Reshaping an antibody Fv against a bacterial MoaD/ThiS family protein

A proline near the end of the target's chain, flanked by two isoleucines, lay where the heavy and light chains of the starting antibody met. The target was a bacterial protein of the MoaD/ThiS family, or possibly one domain of it. All structures and binding changes described here were computed, and none was measured in a lab.

Target sequence: MAKVIIPFPLRKYAGNRREVIIDGDNLKETMELLLRQYPGLETINHDSALLSIFINNRLIRTGSEKWDTFILNNEDEIALIIPIAGG

Starting antibody: VH: QVQLVQSGAEVKKPGSSVKVSCKASGGDFRKMGISWVRQAPGQGLEWMGSILRIYDVVNYAQKFQGRVTITADESTSTAYMELSSLRSEDTAVYYCARLHKHAADHWGQGTLVTVSS VL: DIQMTQSPSSVSASVGDRVTITCRASQGVNVLLNWYQQKPGKAPKLLIYAADELQSGVPSRFSGSGSGTDFTLTISSLQPEDFATYYCQQTRSAFTFGQGTKVEIK

Predicted starting complex, target first:
């Protein structure tokens, strides 16, 4: 089970939640499950040049084609960040 | 190849407004993030705000909140920055830039805005 | 706001010198730190993004390092076209720039 942290400007697409718990085995599955639960977040499932993904504070530097190589453990934290200044 | 072309230089009086345009080509405009950055004569770079149309997000630097409006027209692939209640210290070169992976990787040529009586 | 402080404010150097510019954030920014080069009368040019990623078309003599609060831009062998002002920029919050470091010919 991993915790996905939703950036403030996108929370309107995620039921206004700061974080969502997803039971995925890797980053790819977790992002797909997140989109299935919150279809308004569909842009996170593409290799968008505007989204940065951190797992336990480490930047994921690969594109979405390699997301299945990032194995997730219980209590892992996935932060989604878009290039904006705070609100 | 992404290109950003800005509108021409402007001379404005204090208290008026200016609207600078930034036309993008060579990419998918809807997926572009556009930032506005200004530089007063002899000074450093100052971020003003950004628009991310794909996420329906606009954000402004606190210093400019209430005076700046950033918009985009997808049909013309053009972003706009409007600064109101102009003062002499707003004299600067205004740049638009494309955001890619949290960085401004393509910049417009700049638009000189001079505010004088 | 996260303040960015560059050091030194200026450096006088010769062609072939190794030049090091540092940037310190008032709060941690992870690796969300960029470096730009600007020549007089020109728009800034992206050199480094995500602390250490070299932008396409940028010569390999430029490199970046650091994470958290302390970052370094290095020019391994200064070339005539490298005399310019260099800016760091954090993008974790409020997109603040450092004040700039001017690299001048000695």
């Amino acid at each position: 089970m991993a915790k996905v942290i939703i950036p403030f400007p996108l929370r309107k697409y995620a039921g206004n939640r700061r974080e969502v718990i997803i039971d995925g085995d890797n980053l790819k599955e977790t992002m797909e499950l997140l989109l299935r639960q919150y279809p308004g977040l569909e842009t996170i499932n593409h290799d968008s040049a505007l989204l940065s993904i951190f797992i336990n504070n480490r930047l994921i530097r690969t594109g979405s084609e390699k997301w299945d190589t990032f194995i997730l453990n219980n209590e892992d934290e996935i932060a989604l960040i878009i290039p904006i200044a705070g609100g | 190849q992404v290109q950003l072309v800005q509108s021409g230089a402007e001379v404005k009086k204090p208290g008026s407004s200016v609207k600078v345009s930034c036309k993008a080509s060579g990419g998918d405009f809807r997926k572009m993030g556009i930032s506005w950055v200004r530089q007063a004569p002899g000074q450093g770079l100052e971020w003003m705000g950004s628009i991310l149309r794909i996420y329906d997000v606009v954000n402004y630097a606190q210093k400019f909140q209430g005076r700046v409006t950033i918009t985009a027209d997808e049909s013309t692939s053009t972003a706009y920055m409007e600064l109101s209640s102009l003062r002499s210290e707003d004299t600067a070169v205004y740049y638009c830039a494309r955001l890619h992976k949290h960085a401004a990787d393509h910049w417009g040529q700049g638009t000189l805005v001079t505010v004088s009586s | 706001d996260i303040q960015m402080t560059q050091s030194p404010s200026s450096v006088s150097a010769s062609v072939g010198d190794r030049v090091t510019i540092t940037c310190r954030a008032s709060q941690g920014v992870n690796v969300l730190l960029n470096w730009y080069q600007q020549k007089p009368g020109k728009a800034p040019k992206l050199l480094i993004y995500a602390a250490d990623e070299l932008q396409s078309g940028v010569p390999s003599r430029f490199s970046g390092s650091g994470s958290g609060t302390d970052f370094t831009l290095t020019i391994s062998s200064l070339q005539p076209e490298d005399f310019a002002t260099y800016y760091c920029q954090q993008t974790r919050s409020a997109f603040t720039f450092g004040q700039g470091t001017k690299v001048e010919i000695k």

Binder residues carry H: for the heavy chain or L: for the light chain, and target residues have no prefix. Numbering is sequential along each chain. The proline, Pro83, belonged to a hydrophobic surface that included Leu10, Leu50, Ile82 and Ile84, while the light chain also reached Phe54, Leu59 and Arg61. Each trial applied its swaps to the best design so far, called the parent.

1. L:N30R was paired with L:D52Y. L:Asn30 had rested on Phe54 and hydrogen-bonded to the Asn57 backbone, while L:Asp52 formed a salt bridge with Arg61. For this pair, predicted binding was lower, so the parent stayed. The arginine reached Asn57 and Glu77 but left Phe54, and the tyrosine found no stable partner. The new salt bridge to Glu77 apparently could not offset the losses, which extended to the heavy chain.

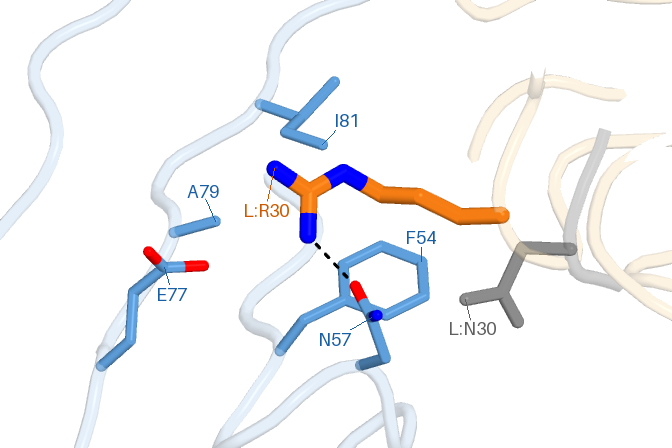
L:N30R near Phe54, Asn57 and Glu77, with the old side chain in gray, the new one in orange and target residues in blue. These views use one predicted model apiece and draw its polar contacts as dashes; a bond that most other predictions lack is treated as absent in the text.

2. H:K101R came with L:A94T. H:Lys101 had made a backbone-to-backbone hydrogen bond with Ala49, and L:Ala94 only grazed Ala85. My read of the prediction was probably no real difference in affinity, and neither swap was kept. The arginine preserved the bond, as expected when side chains take no part in it, and the threonine merely brushed Pro83, Ile84 and Ala85.

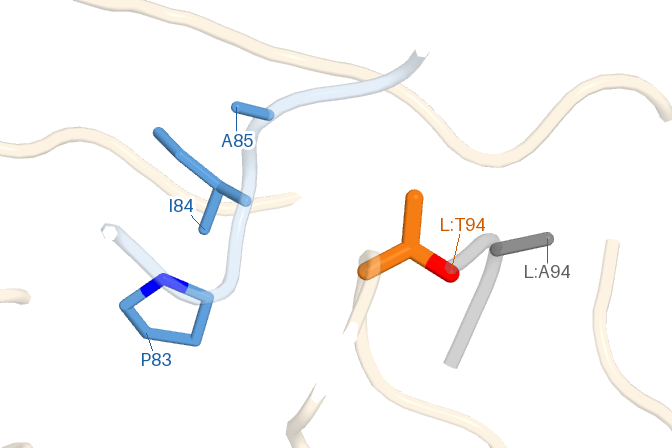
L:A94T beside Pro83, Ile84 and Ala85.

3. H:G33Q, H:H102S and L:N30Y were combined. H:Gly33 had skimmed Leu50, and L:Asn30 lay against Phe54. H:His102 had hydrogen-bonded to Ser52 and nestled against Ile81, Ile82 and Pro83. The variant was predicted to bind far worse and was dropped. It could not be placed reliably on the target, so no new contacts could be read. Removing a central ring or crowding the glycine's position could each have contributed.

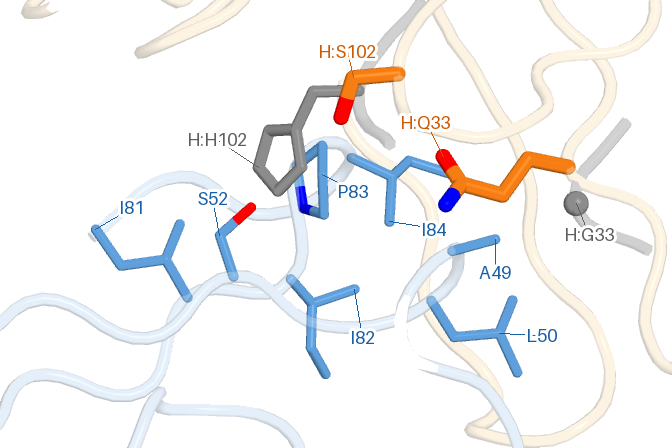
H:H102S and H:G33Q with Leu50, Ser52, Ile81 and Pro83.

4. H:I54V accompanied L:N30Y. H:Ile54 had touched Thr43, and L:Asn30 had engaged Phe54 and the Asn57 backbone. The model suggested lower affinity than before, and the parent was retained. Valine still met Thr43, while tyrosine spread over Phe54, Asn57 and Ile81 without the backbone hydrogen bond. Wider contact may have been a poor substitute for that bond, though the smaller valine could share the blame.

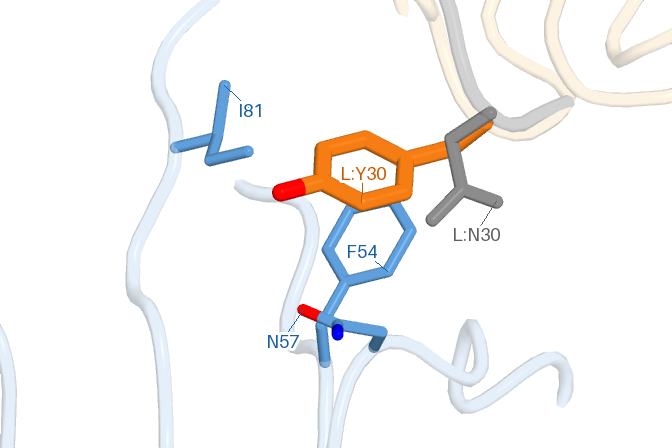
L:N30Y with Phe54, Asn57 and Ile81.

5. H:Y55F was joined by L:A50K. H:Tyr55 had sat among Leu10, Thr43, Leu50 and Ile82, hydrogen-bonding to Ser48, and the L:Ala50 backbone had bonded to Arg61. When these swaps were introduced, the modelled complex was about as tight, so the parent stood. Phenylalanine kept most of the hydrophobic neighbors, added Ile44 and made a backbone bond to Tyr13. The lysine made only glancing contacts. The ring at H:55 seemed to matter more than its hydroxyl.

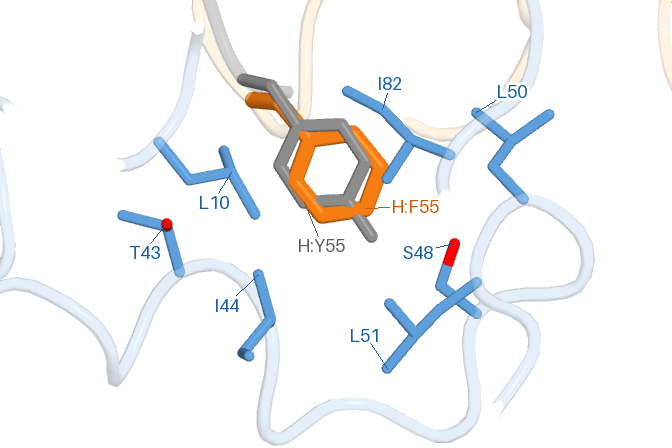
H:Y55F among Leu10, Ile44, Ser48, Leu50 and Ile82.

6. H:Y55I and H:H102R replaced the tyrosine in the Leu10 pocket and the histidine between Ser52 and Pro83. Following these swaps, the target was expected to be bound worse than by the parent, and both were discarded. Arginine retained the histidine's partners and added bonds to the backbones of Ala49, Leu50 and Ile81. Isoleucine, however, touched only Ile84, and neighboring residues lost Pro9 and Lys12. The vacated pocket was a plausible cause.

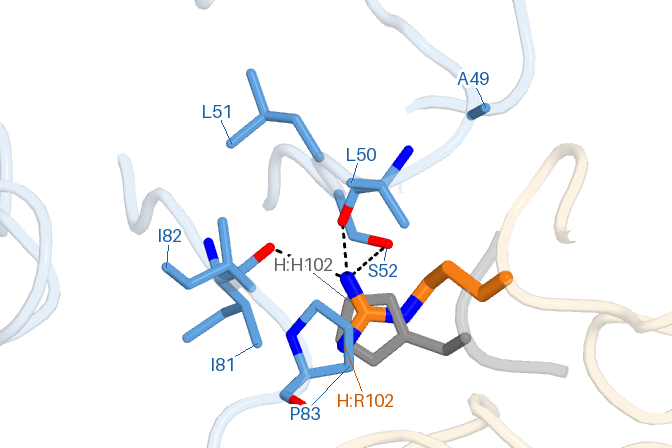
H:H102R with Ala49, Leu50, Ser52, Ile81 and Pro83.

7. H:Y55W, L:D52Q and L:E53D changed the pocket tyrosine and the two acids that formed salt bridges with Arg61. For this trio, predicted binding was higher, and the variant became the parent. Tryptophan lay against Leu10, Tyr13, Leu41, Leu50 and Ile82, with a backbone bond to Tyr13. L:Asp53 kept a bridge to Arg61 and L:Gln52 leaned against it, although H:Asp56 lost its bridge to Lys12. A fuller pocket may have helped, but no swap was tested alone.

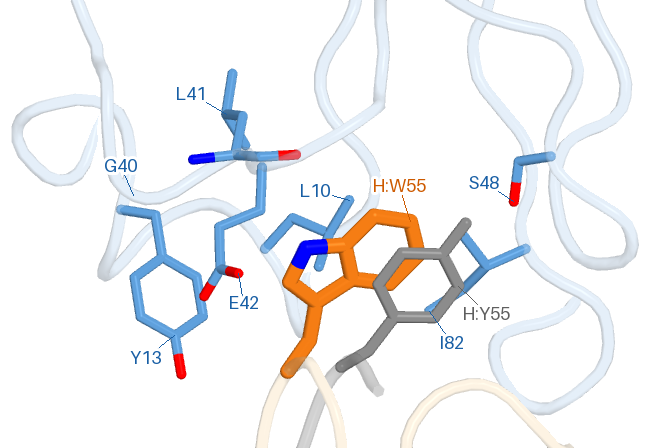
H:Y55W among Leu10, Tyr13, Leu41 and Ile82.

8. H:I54S was tried with H:H102K. H:Ile54 had covered Thr43, and H:His102 had bonded to Ser52 and the Ile81 backbone. The prediction read as a probable large loss in affinity, so the parent remained. Serine made a backbone bond to Thr43. Lysine still reached Ser52 and Pro83 but left Ile81 and Ile82, and H:Trp55 lost Tyr13. Less hydrophobic contact and a charge in largely nonpolar surroundings were both possible costs.

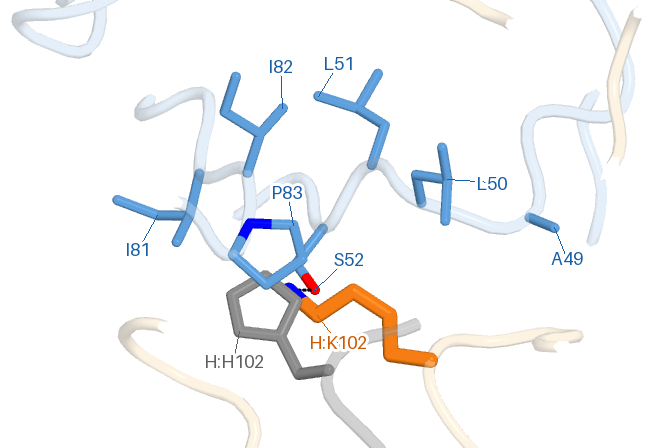
H:H102K with Leu50, Ser52, Ile81 and Pro83.

9. H:L99M and H:H102W altered two residues that touched Pro83, the histidine also bonding to Ser52. The variant was predicted to bind about equally and was not adopted. Methionine only skimmed Leu50, while tryptophan covered Leu50, Ile82 and Pro83 and bonded to the Leu50 backbone. The larger ring may have made up for the contacts lost with Ser52 and by the leucine.

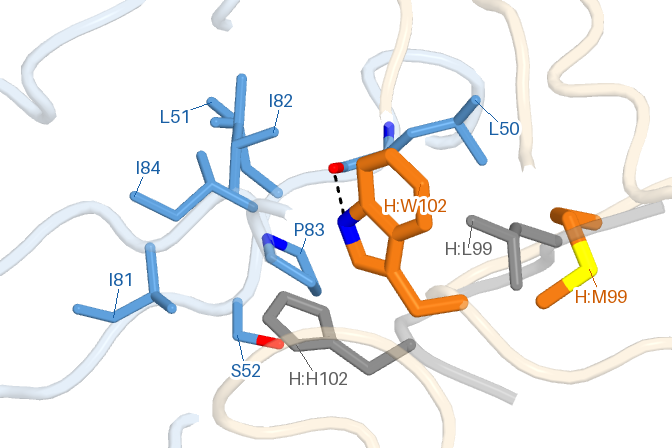
H:H102W and H:L99M around Leu50, Ser52, Ile82 and Pro83.

10. H:W55Y was combined with H:V57I. H:Trp55 had filled the pocket out to Tyr13 and Leu41, and H:Val57 had touched Pro9, Ile82 and Ile84. The model left affinity about where it was, and the parent was unchanged. Tyrosine held Leu10, Leu50 and Ile82 and added Ile44, while isoleucine kept Pro9 and Ile84. Either aromatic residue seemed workable here, a caution against crediting tryptophan alone for trial 7.

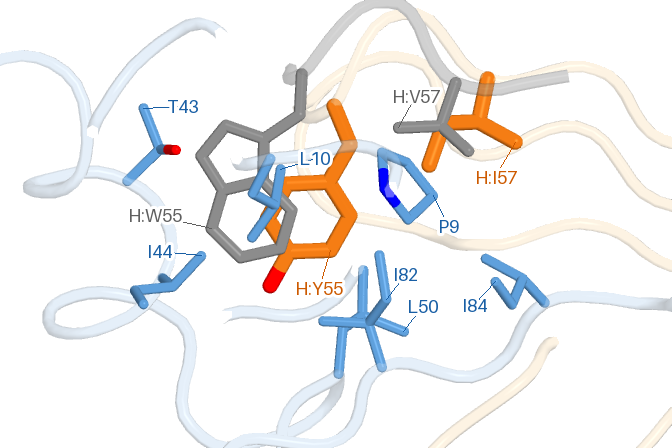
H:W55Y and H:V57I with Pro9, Leu10, Leu50, Ile82 and Ile84.

11. H:N59A came with H:H100W. H:Asn59 had touched Ile84 and bonded to its backbone, and H:His100 had rested on Ala49. With both introduced, the computed complex was essentially no different, and neither was carried forward. Alanine met Ile84 and Ala85 without the bond, and tryptophan found only Ala49. The bond looked dispensable, and the extra bulk apparently had nothing more to cover.

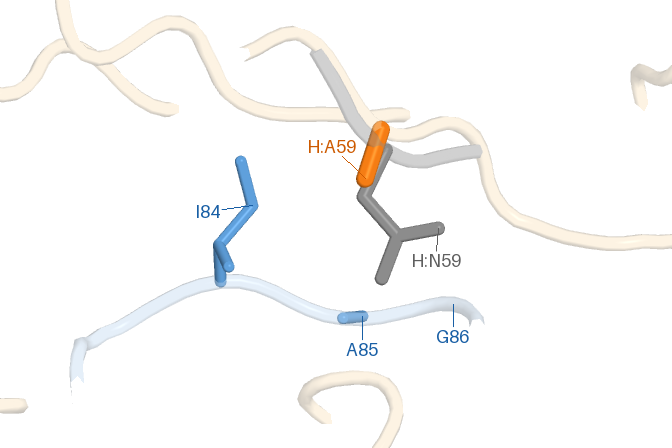
H:N59A beside Ile84, Ala85 and Gly86.

12. H:V57I was paired with L:F95W. H:Val57 had spanned Pro9, Ile82 and Ile84, and L:Phe95 had lain on Pro83 and Ile84. After these swaps, the target was expected to be bound better, making this the new parent. Isoleucine touched Pro9, while tryptophan kept Ile84 and hydrogen-bonded to the Pro83 backbone. H:His102 left Ile81 and Ile82. The indole NH, a donor that phenylalanine lacks, offered a likely reason, though its effect was not isolated.

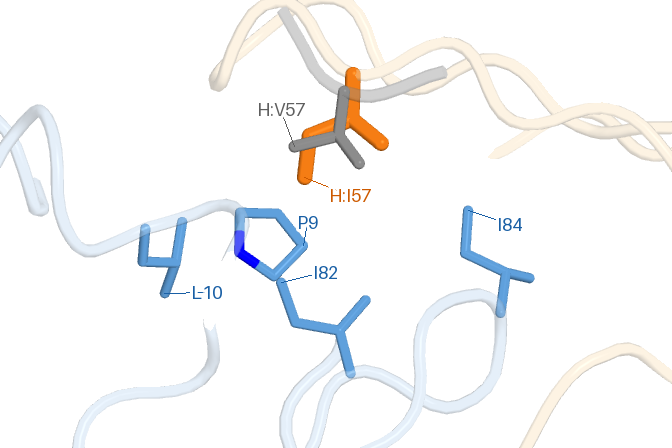
H:V57I near Pro9, Leu10, Ile82 and Ile84.

13. H:K31M accompanied H:L99Y. H:Lys31 had touched Thr43, and H:Leu99 had met Pro83 and Ile84. Predicted binding for the pair was higher, and both swaps passed into the parent. Methionine stayed on Thr43, while tyrosine stretched across Leu50, Pro83 and Ile84. Hydrogen bonds also appeared from H:Ser50 to the Ile84 backbone and from H:Asp56 to Tyr13. A broad ring spanning the hydrophobic center may have settled the neighboring loop, and shedding the lysine's charge may also have helped.

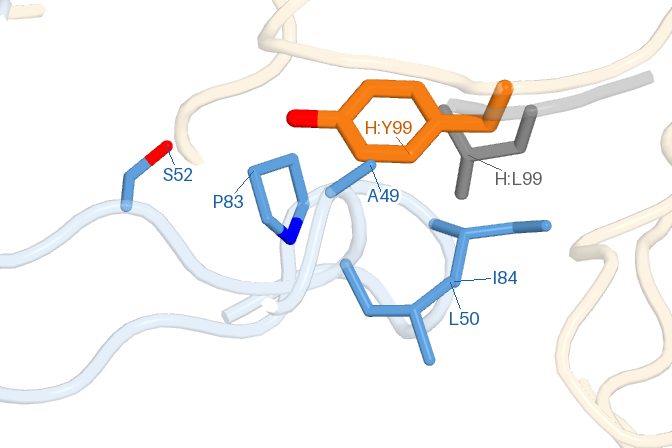
H:L99Y with Leu50, Pro83 and Ile84.

14. H:M32N and H:A103S changed two residues with no consistent target contact. My reading of the computed result was a probable loss in affinity, so the parent was kept. Neither replacement engaged the target, yet H:Asp56 lost its bond to Tyr13. The contacts explained little; the original residues may have supported the loops from behind.

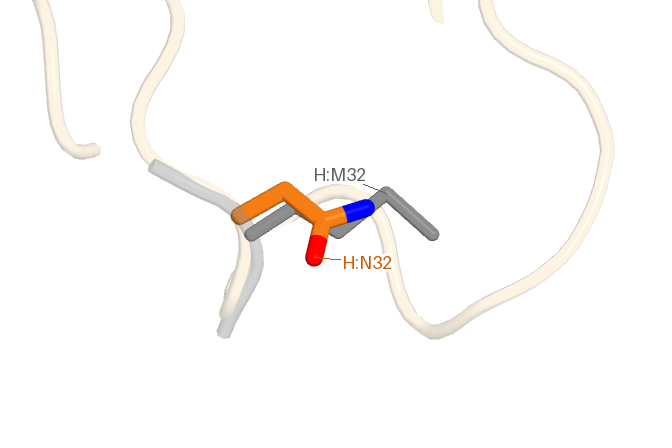
H:M32N, with no target residue close enough to be drawn.

15. H:M31K, H:N59D and H:H102F were made together. H:Met31 had touched Thr43, H:Asn59 had bonded to the Ala85 backbone, and H:His102 had bonded to Ser52 while touching Leu59. The variant was predicted to bind worse and was set aside. Lysine slipped off Thr43, aspartate and phenylalanine stayed near their partners without the hydrogen bonds, and H:Arg30 lost a salt bridge to Glu42. The cost may have been spread over several sites.

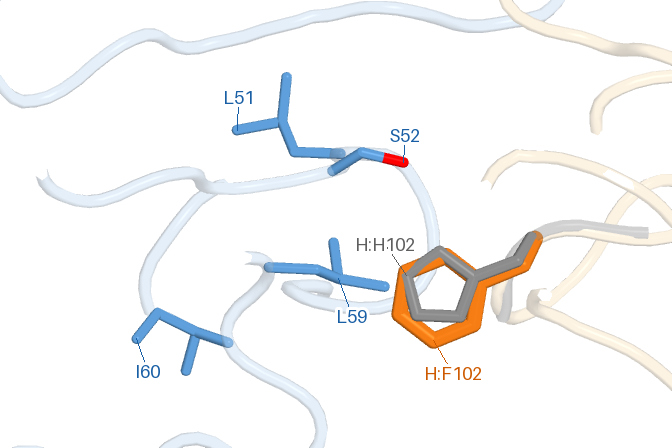
H:H102F with Leu51, Ser52, Leu59 and Ile60.

16. H:N59D, H:Y99L and H:H102F replaced the asparagine at Ala85, the tyrosine across Leu50, Pro83 and Ile84, and the histidine at Ser52. The model pointed to lower affinity, and the parent stayed. The antibody shifted on the target. Aspartate bonded to the Ala85 backbone, but leucine reached only Pro83 and phenylalanine made no bond to Ser52. Weaker central anchoring may have allowed the shift, which also broke contacts with Glu42 and Thr43.

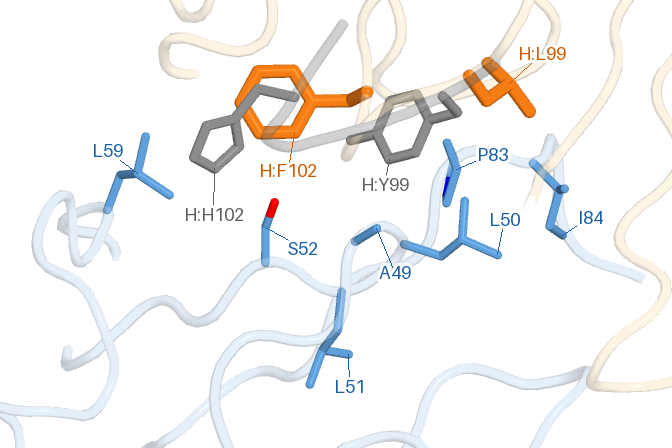
H:H102F and H:Y99L with Leu50, Ser52, Leu59 and Pro83.

17. H:Y99L and H:H102F were tried without the aspartate, again replacing the tyrosine over Pro83 and the histidine bonded to Ser52. When they were introduced, the modelled complex was weaker, and they were not kept. Leucine missed Leu50, phenylalanine could not bond to Ser52, and the H:Ser50 and H:Asp56 bonds gained in trial 13 disappeared. The pair thus lowered predicted binding without H:N59D, although their separate shares remained unknown.

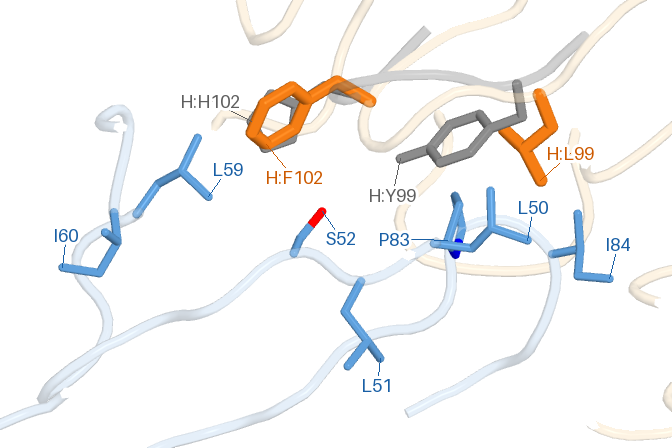
H:Y99L and H:H102F with Leu50, Ser52, Pro83 and Ile84.

18. H:I54L came with L:L32S. H:Ile54 had touched Glu42 and Thr43, and L:Leu32 had rested against Phe54. Following these swaps, the target was expected to be bound less well, so the parent stood. Leucine kept only Thr43, serine hardly reached Phe54, and the H:Arg30 bridge to Glu42 was lost. Serine was probably too small and polar to cover the aromatic ring, and the altered branching at H:54 may have unsettled its neighbors.

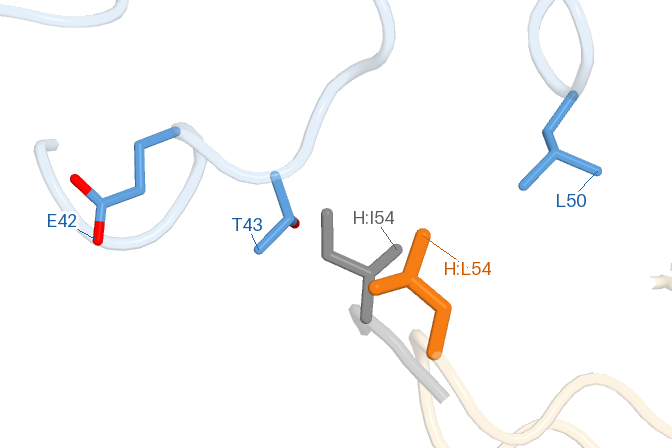
H:I54L beside Glu42, Thr43 and Leu50.

The best design came from trial 13 and carried H:K31M, H:Y55W, H:V57I, H:L99Y, L:D52Q, L:E53D and L:F95W. It was predicted to bind far better than the starting antibody, with a confidently modelled interface.

Final antibody: VH: QVQLVQSGAEVKKPGSSVKVSCKASGGDFRMMGISWVRQAPGQGLEWMGSILRIWDIVNYAQKFQGRVTITADESTSTAYMELSSLRSEDTAVYYCARYHKHAADHWGQGTLVTVSS VL: DIQMTQSPSSVSASVGDRVTITCRASQGVNVLLNWYQQKPGKAPKLLIYAAQDLQSGVPSRFSGSGSGTDFTLTISSLQPEDFATYYCQQTRSAWTFGQGTKVEIK

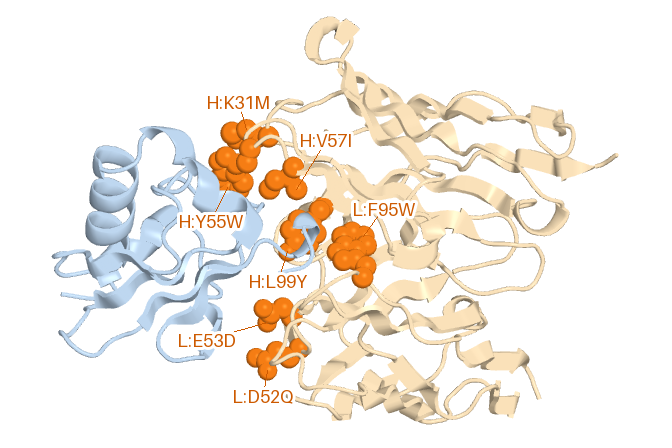
The whole final complex, with the target in pale blue, the binder in pale orange and side chains that differ from the start as orange spheres.

The predictions favored aromatic residues over the target's hydrophobic center. That meant a ring at H:55 for the pocket of Leu10, Leu50 and Ile82, tyrosine at H:99 across Leu50, Pro83 and Ile84, and tryptophan at L:95 to bond with the Pro83 backbone. At H:102 they favored a ring that could also hydrogen-bond, with histidine retained and tryptophan tolerated in one pairing.

Around that center, the favored design placed hydrophobic side chains at H:31 and H:54 against Thr43, at H:57 against Pro9, and at L:32 against Phe54. It kept asparagine at L:30 for the Asn57 backbone, an acid at L:53 for Arg61, and arginine at H:30 for Glu42.

Because swaps always came in groups, the warnings apply to combinations. The predictions disfavored variants that removed the ring at H:55, put serine, lysine, arginine or phenylalanine at H:102, enlarged L:Asn30, replaced H:Ile54, or made the supporting residues H:Met32 and H:Ala103 polar.